Interviewer: The target is large ribosomal subunit protein uL30 from an unclassified Methanothrix, possibly just one domain of it: MFAVVRLRGEVNLRPEVKDTLAMLRIHRVNHCAVVGENHHYRGMIQKVKDYVAWGKIDDDTLAMLLEKRGRLSGNRRLTEQFLKENTPYRSFREFASAVNSGSASLTDYGIKPIFRLHPARGGLKTTKKTAGQGGDVGFREDLADLIKRMR

The starting design is a 90-residue minibinder: PTFEEKHKMIYDESVSVEEKLLLLVQLLVELDEKNPGVEELVDKMEDLMDDAFNVMEKYRGKPELVEEFQKELNKIRPKYEELVEIAKKQ

This is the structural model for those sequences.
Amino acid sequence: MFAVVRLRGEVNLRPEVKDTLAMLRIHRVNHCAVVGENHHYRGMIQKVKDYVAWGKIDDDTLAMLLEKRGRLSGNRRLTEQFLKENTPYRSFREFASAVNSGSASLTDYGIKPIFRLHPARGGLKTTKKTAGQGGDVGFREDLADLIKRMR
Amino acid sequence: PTFEEKHKMIYDESVSVEEKLLLLVQLLVELDEKNPGVEELVDKMEDLMDDAFNVMEKYRGKPELVEEFQKELNKIRPKYEELVEIAKKQ
Repeated sequence: MFAVVRLRGEVNLRPEVKDTLAMLRIHRVNHCAVVGENHHYRGMIQKVKDYVAWGKIDDDTLAMLLEKRGRLSGNRRLTEQFLKENTPYRSFREFASAVNSGSASLTDYGIKPIFRLHPARGGLKTTKKTAGQGGDVGFREDLADLIKRMR
Repeated sequence: PTFEEKHKMIYDESVSVEEKLLLLVQLLVELDEKNPGVEELVDKMEDLMDDAFNVMEKYRGKPELVEEFQKELNKIRPKYEELVEIAKKQ
């Protein structure tokens, strides 16, 4: 799975970028989408690359997001009890592993694929440059570190 | 198009069901942007976005299901109008 975190909140977005952020469901800064690793999502992420940090999400990071920020319909908190009662999985880690492998889908269980994150503790370097240029946006192999600072 | 123009287009018989649903996504985003700090609107908008995306996934590209697609759109539009009313009270 890819995680896509909206970092840059400029108001004068090109319509194509604005529409793509809406279709990724990350029109708000600090929102994170978890999406499949296919050419469709790769294409969408490329259109918004200057506004997001993105990368592959590991099982431990996804489990943390589900535990801390997971939401059901009506903005009810996702709990381990909900998992045990409504899914074949008994823990956030087991469920996250299944989602990340493609064996399970968040939306099949009524779980929102969007996570409202806290602003990064310690702040950001700059949203005007990629991670490779000393900033915060674009593809990141260290995406887990950023997300943990935003939990 | 403006917010008001898109709002009219979601009731326009010449606009396809799929395009109306895409316009609803855009209208929801604009409504949220115009009303920062309204947490009730954020929560309800996310639920309605879930509905919109689930309907698109189930019915998009299936012309034999266009009548069912229209029925689901008819359920979403009044929920959108409720969010407009919440926003007006701010």

Where do they meet?

Designer: The binder's second and third helices lie against a largely basic site that includes the target's K18, R25, R28, K112 and R116, along with D19, A22, M23 and H27. Every structure and outcome here is a computational prediction, and none comes from an assay.

Interviewer: Each mutant is compared with the working design, the best so far. Does M49L in the binder push predicted affinity up or down?

Designer: Neither, it seems. M49, on the third helix, rests against the target's R25, while leucine only grazes it. That contact apparently matters little, and methionine stays.

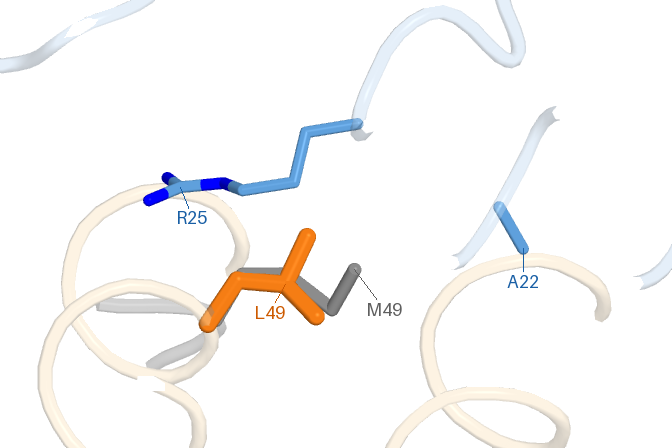
M49L beside the target's A22 and R25, with the old side chain gray, the new one orange and target residues blue. Throughout, dashed lines are the polar contacts of just the one model drawn; a bond that most other predictions lack is treated as absent in the text.

Interviewer: True or false: the E33K mutant is predicted to bind less tightly than the working design.

Designer: True, and by a lot. E33, on the second helix, forms a salt bridge with the target's K18. With lysine there, no reliable placement of the binder emerges, plausibly because two positive charges now face each other.

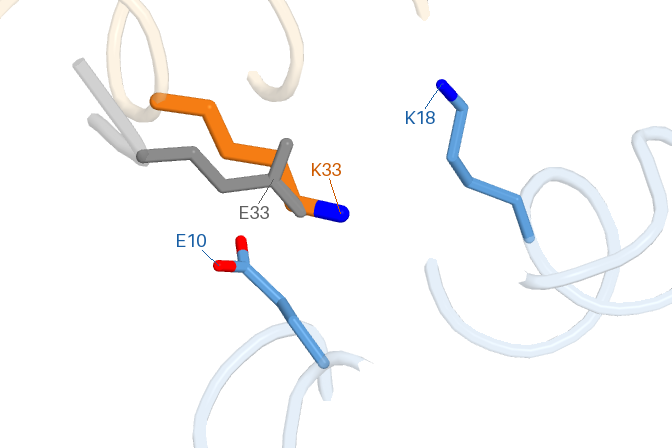
E33K with the target's E10 and K18.

Interviewer: In the model, does D32V tighten or loosen the complex?

Designer: It loosens it. D32, on the second helix, hydrogen-bonds to the target's H27 and pairs with its R28. Valine can do neither and hardly reaches them. The binder's E46 takes up both partners, but packing against the target's A22, M23 and N75 is reduced.

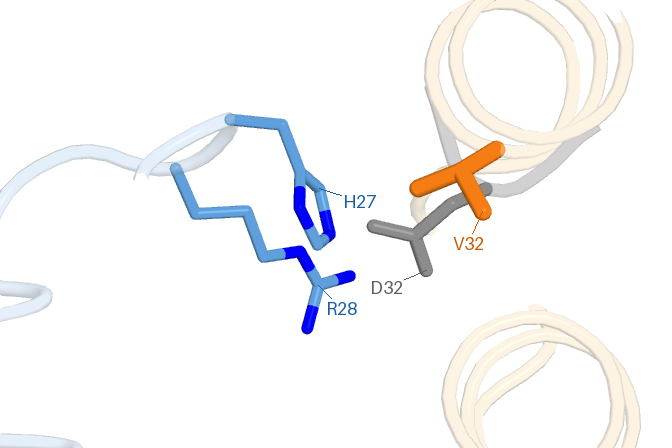
D32V with the target's H27 and R28.

Interviewer: What about D32N: predicted affinity up or down?

Designer: Far down, with no trustworthy bound arrangement. Asparagine is about aspartate's size and can hydrogen-bond, but cannot form a salt bridge with the target's R28. Both replacements suggest the charge matters, though the contacts don't explain why asparagine fares worse than valine.

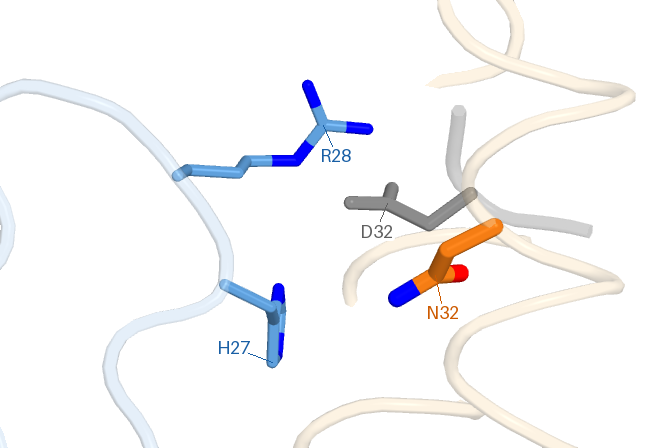
D32N with the target's H27 and R28.

Interviewer: True or false: Q26R weakens predicted binding.

Designer: False; it strengthens it. Q26, on the second helix, only brushes the target's D19. Arginine forms a salt bridge with D19 and lies against both it and M23, while the binder's V25 also settles onto M23. A long, positive side chain seems well suited to this acidic spot beside a greasy one. Q26R enters the working design.

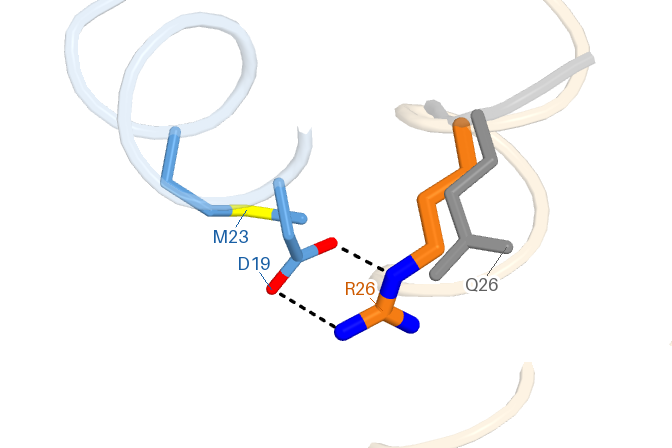
Q26R with the target's D19 and M23.

Interviewer: Does M49Y tighten or loosen the modelled complex?

Designer: It loosens it greatly. Tyrosine sits against the target's H27 instead of R25, and the binder's R26 loses its contact with the target's M23. Since leucine is tolerated, I suspect the large, rigid ring is a poor fit.

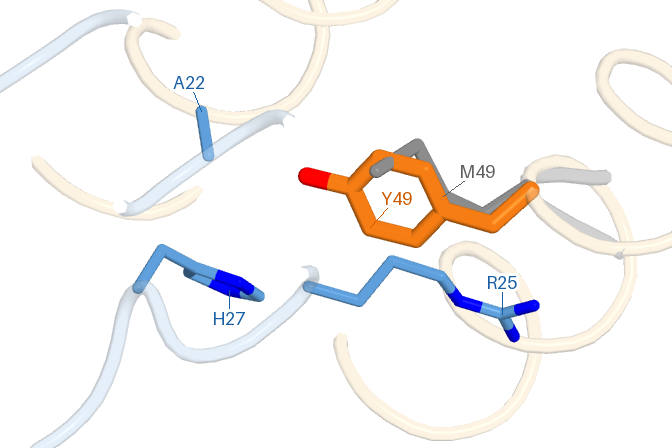
M49Y with the target's A22, R25 and H27.

Interviewer: Which way does N54D move predicted affinity?

Designer: Sharply down. N54, on the third helix, just skims the target's T107, and aspartate only skims R25, S73 and T107. Elsewhere, contacts shift, and the binder's D47 loses its hydrogen bond to the backbone of the target's G74. The local contacts don't account for so large a drop, but an extra acid evidently need not help at a basic site.

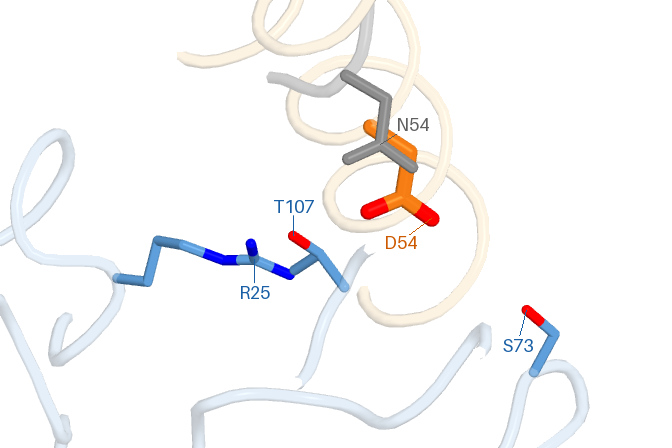
N54D with the target's R25, S73 and T107.

Interviewer: True or false: the F53V mutant is expected to bind less tightly.

Designer: True. F53, on the third helix, packs against the target's M23 and R25. Valine still touches both, and the binder's R60 gains a hydrogen bond to the target's H40, but the second helix loses contacts with the target's A22 and M23. The smaller side chain may let the binder settle differently.

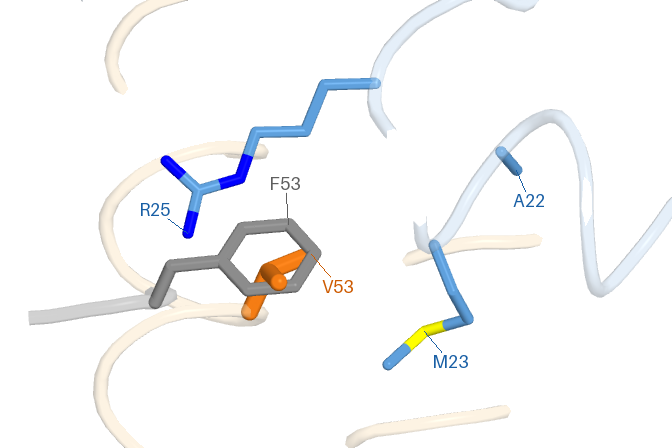
F53V with the target's A22, M23 and R25.

Interviewer: In the model, does D50H tighten or loosen things?

Designer: Neither; it comes out about level. D50, on the third helix, forms salt bridges with the target's R25 and K112. Histidine gives these up and leans on K112, while the binder's E46 and D47 gain packing on the target's K112 and G74, which may compensate. The working design keeps aspartate.

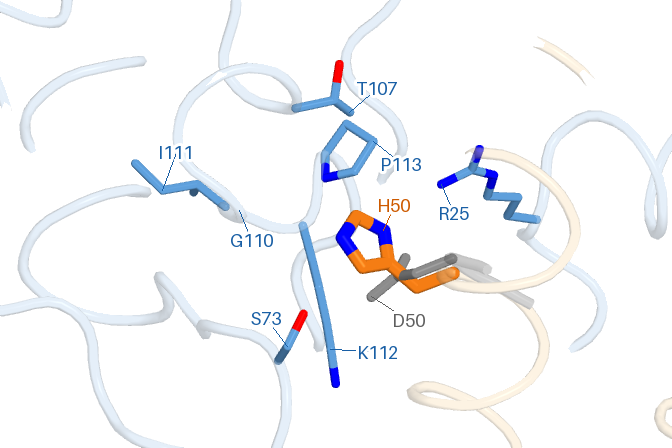
D50H with nearby target residues, including R25, K112 and P113.

Interviewer: And D50W: predicted affinity up or down?

Designer: Down, by a wide margin. Tryptophan also gives up the salt bridges, spreading across the target's T107, G110, I111, K112 and P113, while the binder's V29 and M49 come away from the target's A22 and R25. Histidine manages without those bridges, so bulk is the likelier problem.

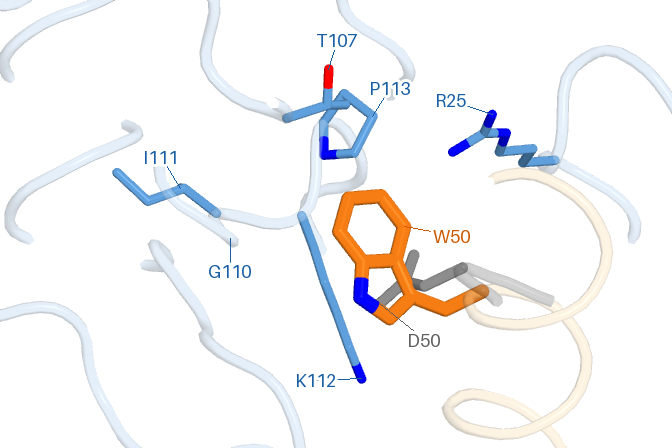
D50W with the target's R25, T107 and G110 through P113.

Interviewer: True or false: E46A lowers predicted affinity.

Designer: True, severely. E46, on the third helix, has a salt bridge with the target's R116 and a backbone hydrogen bond with its R25. With alanine, the binder finds no convincing position, which suggests that this acid is an anchor.

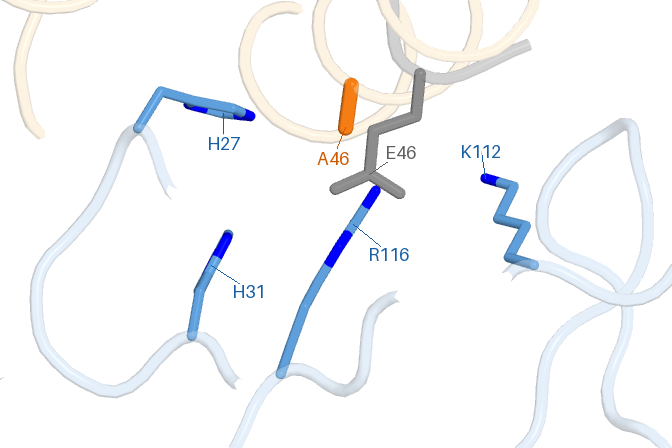
E46A with the target's H27, H31, K112 and R116.

Interviewer: Does F53Y tighten or loosen the computed complex?

Designer: It loosens it drastically, leaving no dependable structure to inspect. Tyrosine adds only a hydroxyl to the ring that lies on the target's M23 and R25. Perhaps that polar group finds no room or no partner there.

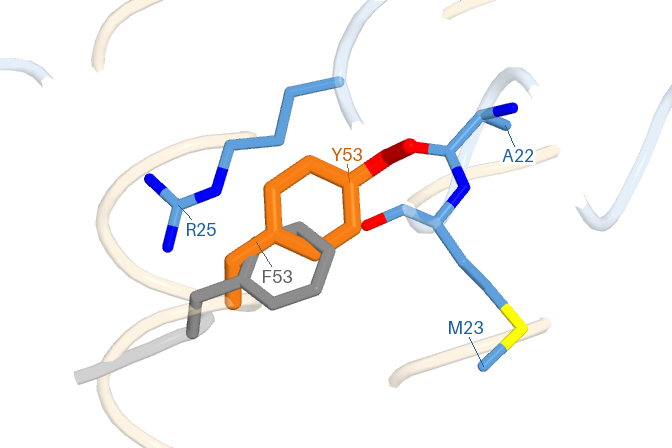
F53Y with the target's A22, M23 and R25.

Interviewer: Does R26M send predicted affinity up or down?

Designer: Down. Methionine touches the target's D19 and A22, but lacks arginine's salt bridge to D19 and its contact with M23. The binder's M49 also leaves the target's R25. With both glutamine and methionine behind arginine, the positive charge probably matters.

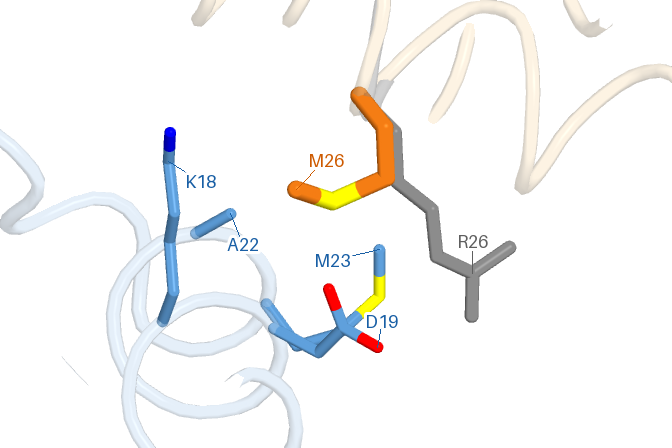
R26M with the target's K18, D19, A22 and M23.

Interviewer: True or false: the D43N mutant is predicted to bind less tightly.

Designer: False; it is predicted to bind more tightly. D43, on the third helix, touches and hydrogen-bonds to the target's N75 and forms a salt bridge with R116. Asparagine keeps the packing on N75, drops that hydrogen bond, and hydrogen-bonds to R116 instead. The binder's V42 now meets R116 too. With the binder's E46 already pairing with that arginine, a neutral neighbour may fit better than another acid. D43N is carried forward.

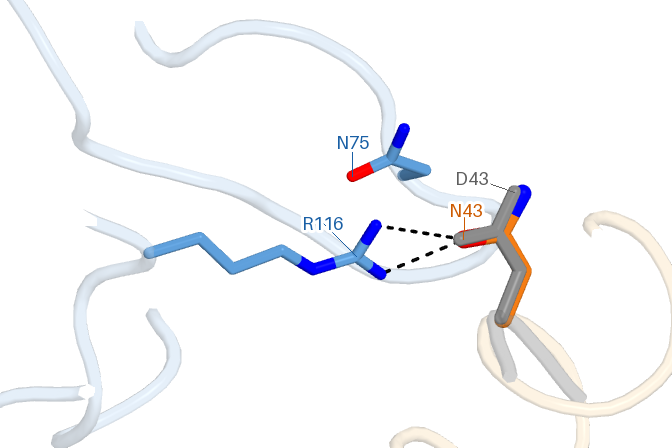
D43N with the target's N75 and R116.

Interviewer: With N43 in place, does F53V tighten or loosen the modelled complex?

Designer: It loosens it, this time by a lot. Valine again touches the target's M23 and R25, but the binder's L22, V29 and V42 lose their contacts with the target's M23, A22 and R116. A new hydrogen bond from the binder's N54 to the target's R25 doesn't appear to make up for that.

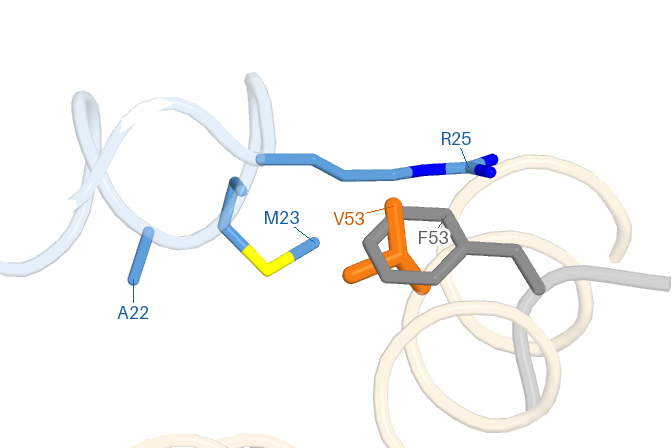
F53V with the target's A22, M23 and R25.

Interviewer: Is predicted affinity up or down with V42M?

Designer: Up. V42, on the third helix, packs against the target's R116, whereas methionine reaches both R116 and R28. Arginine has a hydrocarbon stem, and a long, flexible, nonpolar side chain can plausibly lie along it while leaving the charged tip free. V42M joins the working design.

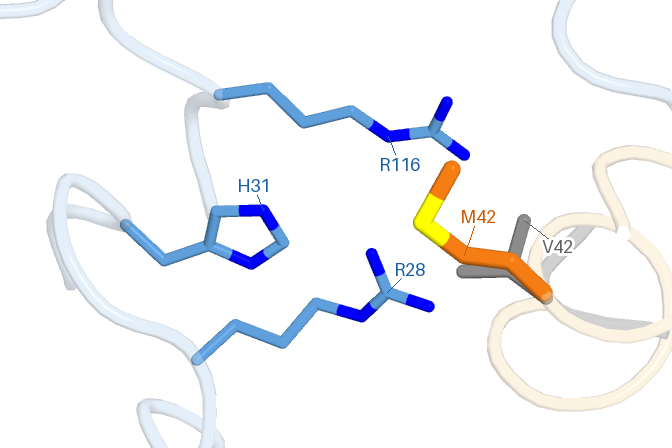
V42M with the target's R28, H31 and R116.

Interviewer: True or false: E46D weakens predicted binding.

Designer: False; it is roughly equal. Aspartate keeps glutamate's links to the target's R25 and R116, and adds salt bridges with R25 and K112, plus packing and a backbone hydrogen bond with K112. The extra contacts bring no clear gain. Set beside alanine, this suggests that charge matters more than length here. Glutamate stays.

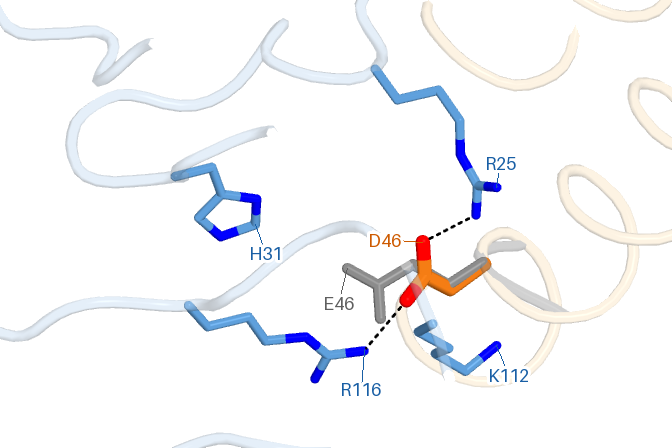
E46D with the target's R25, H31, K112 and R116.

Interviewer: Which design is best overall?

Designer: The one carrying Q26R, V42M and D43N. Its interface is modelled with confidence, and it is predicted to bind far better than the start: PTFEEKHKMIYDESVSVEEKLLLLVRLLVELDEKNPGVEELMNKMEDLMDDAFNVMEKYRGKPELVEEFQKELNKIRPKYEELVEIAKKQ

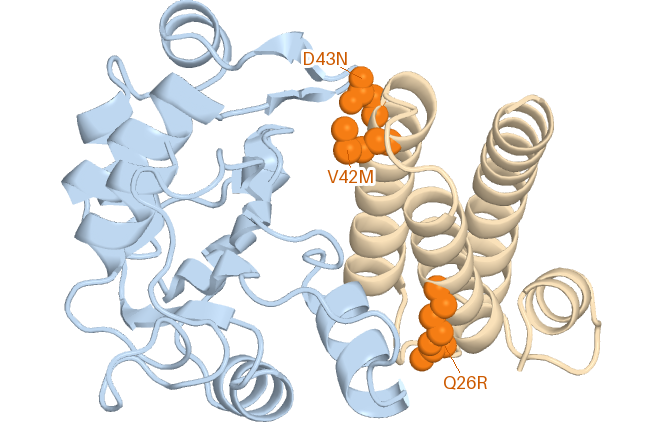
The whole final complex, with the target pale blue, the binder pale orange and side chains that differ from the start as orange spheres.

Interviewer: So what does this target want from a binder?

Designer: The predictions favor charges placed against specific partners: acids at binder positions 32, 33 and 46, facing the target's R28, K18 and R116, and arginine at 26, facing its D19. They favor phenylalanine at 53 on the target's M23 and R25, flanked by the binder's nonpolar L22, V25 and V29 over the target's A22 and M23. Near the target's R116, they prefer methionine at 42 and neutral asparagine at 43.

There is some latitude: methionine or leucine at binder position 49, aspartate or histidine at 50, and either acid at 46. The predictions argue against removing or reversing the anchoring charges, adding an acid at 54, putting tyrosine at 49 or tryptophan at 50, and either shrinking F53 or giving it a hydroxyl.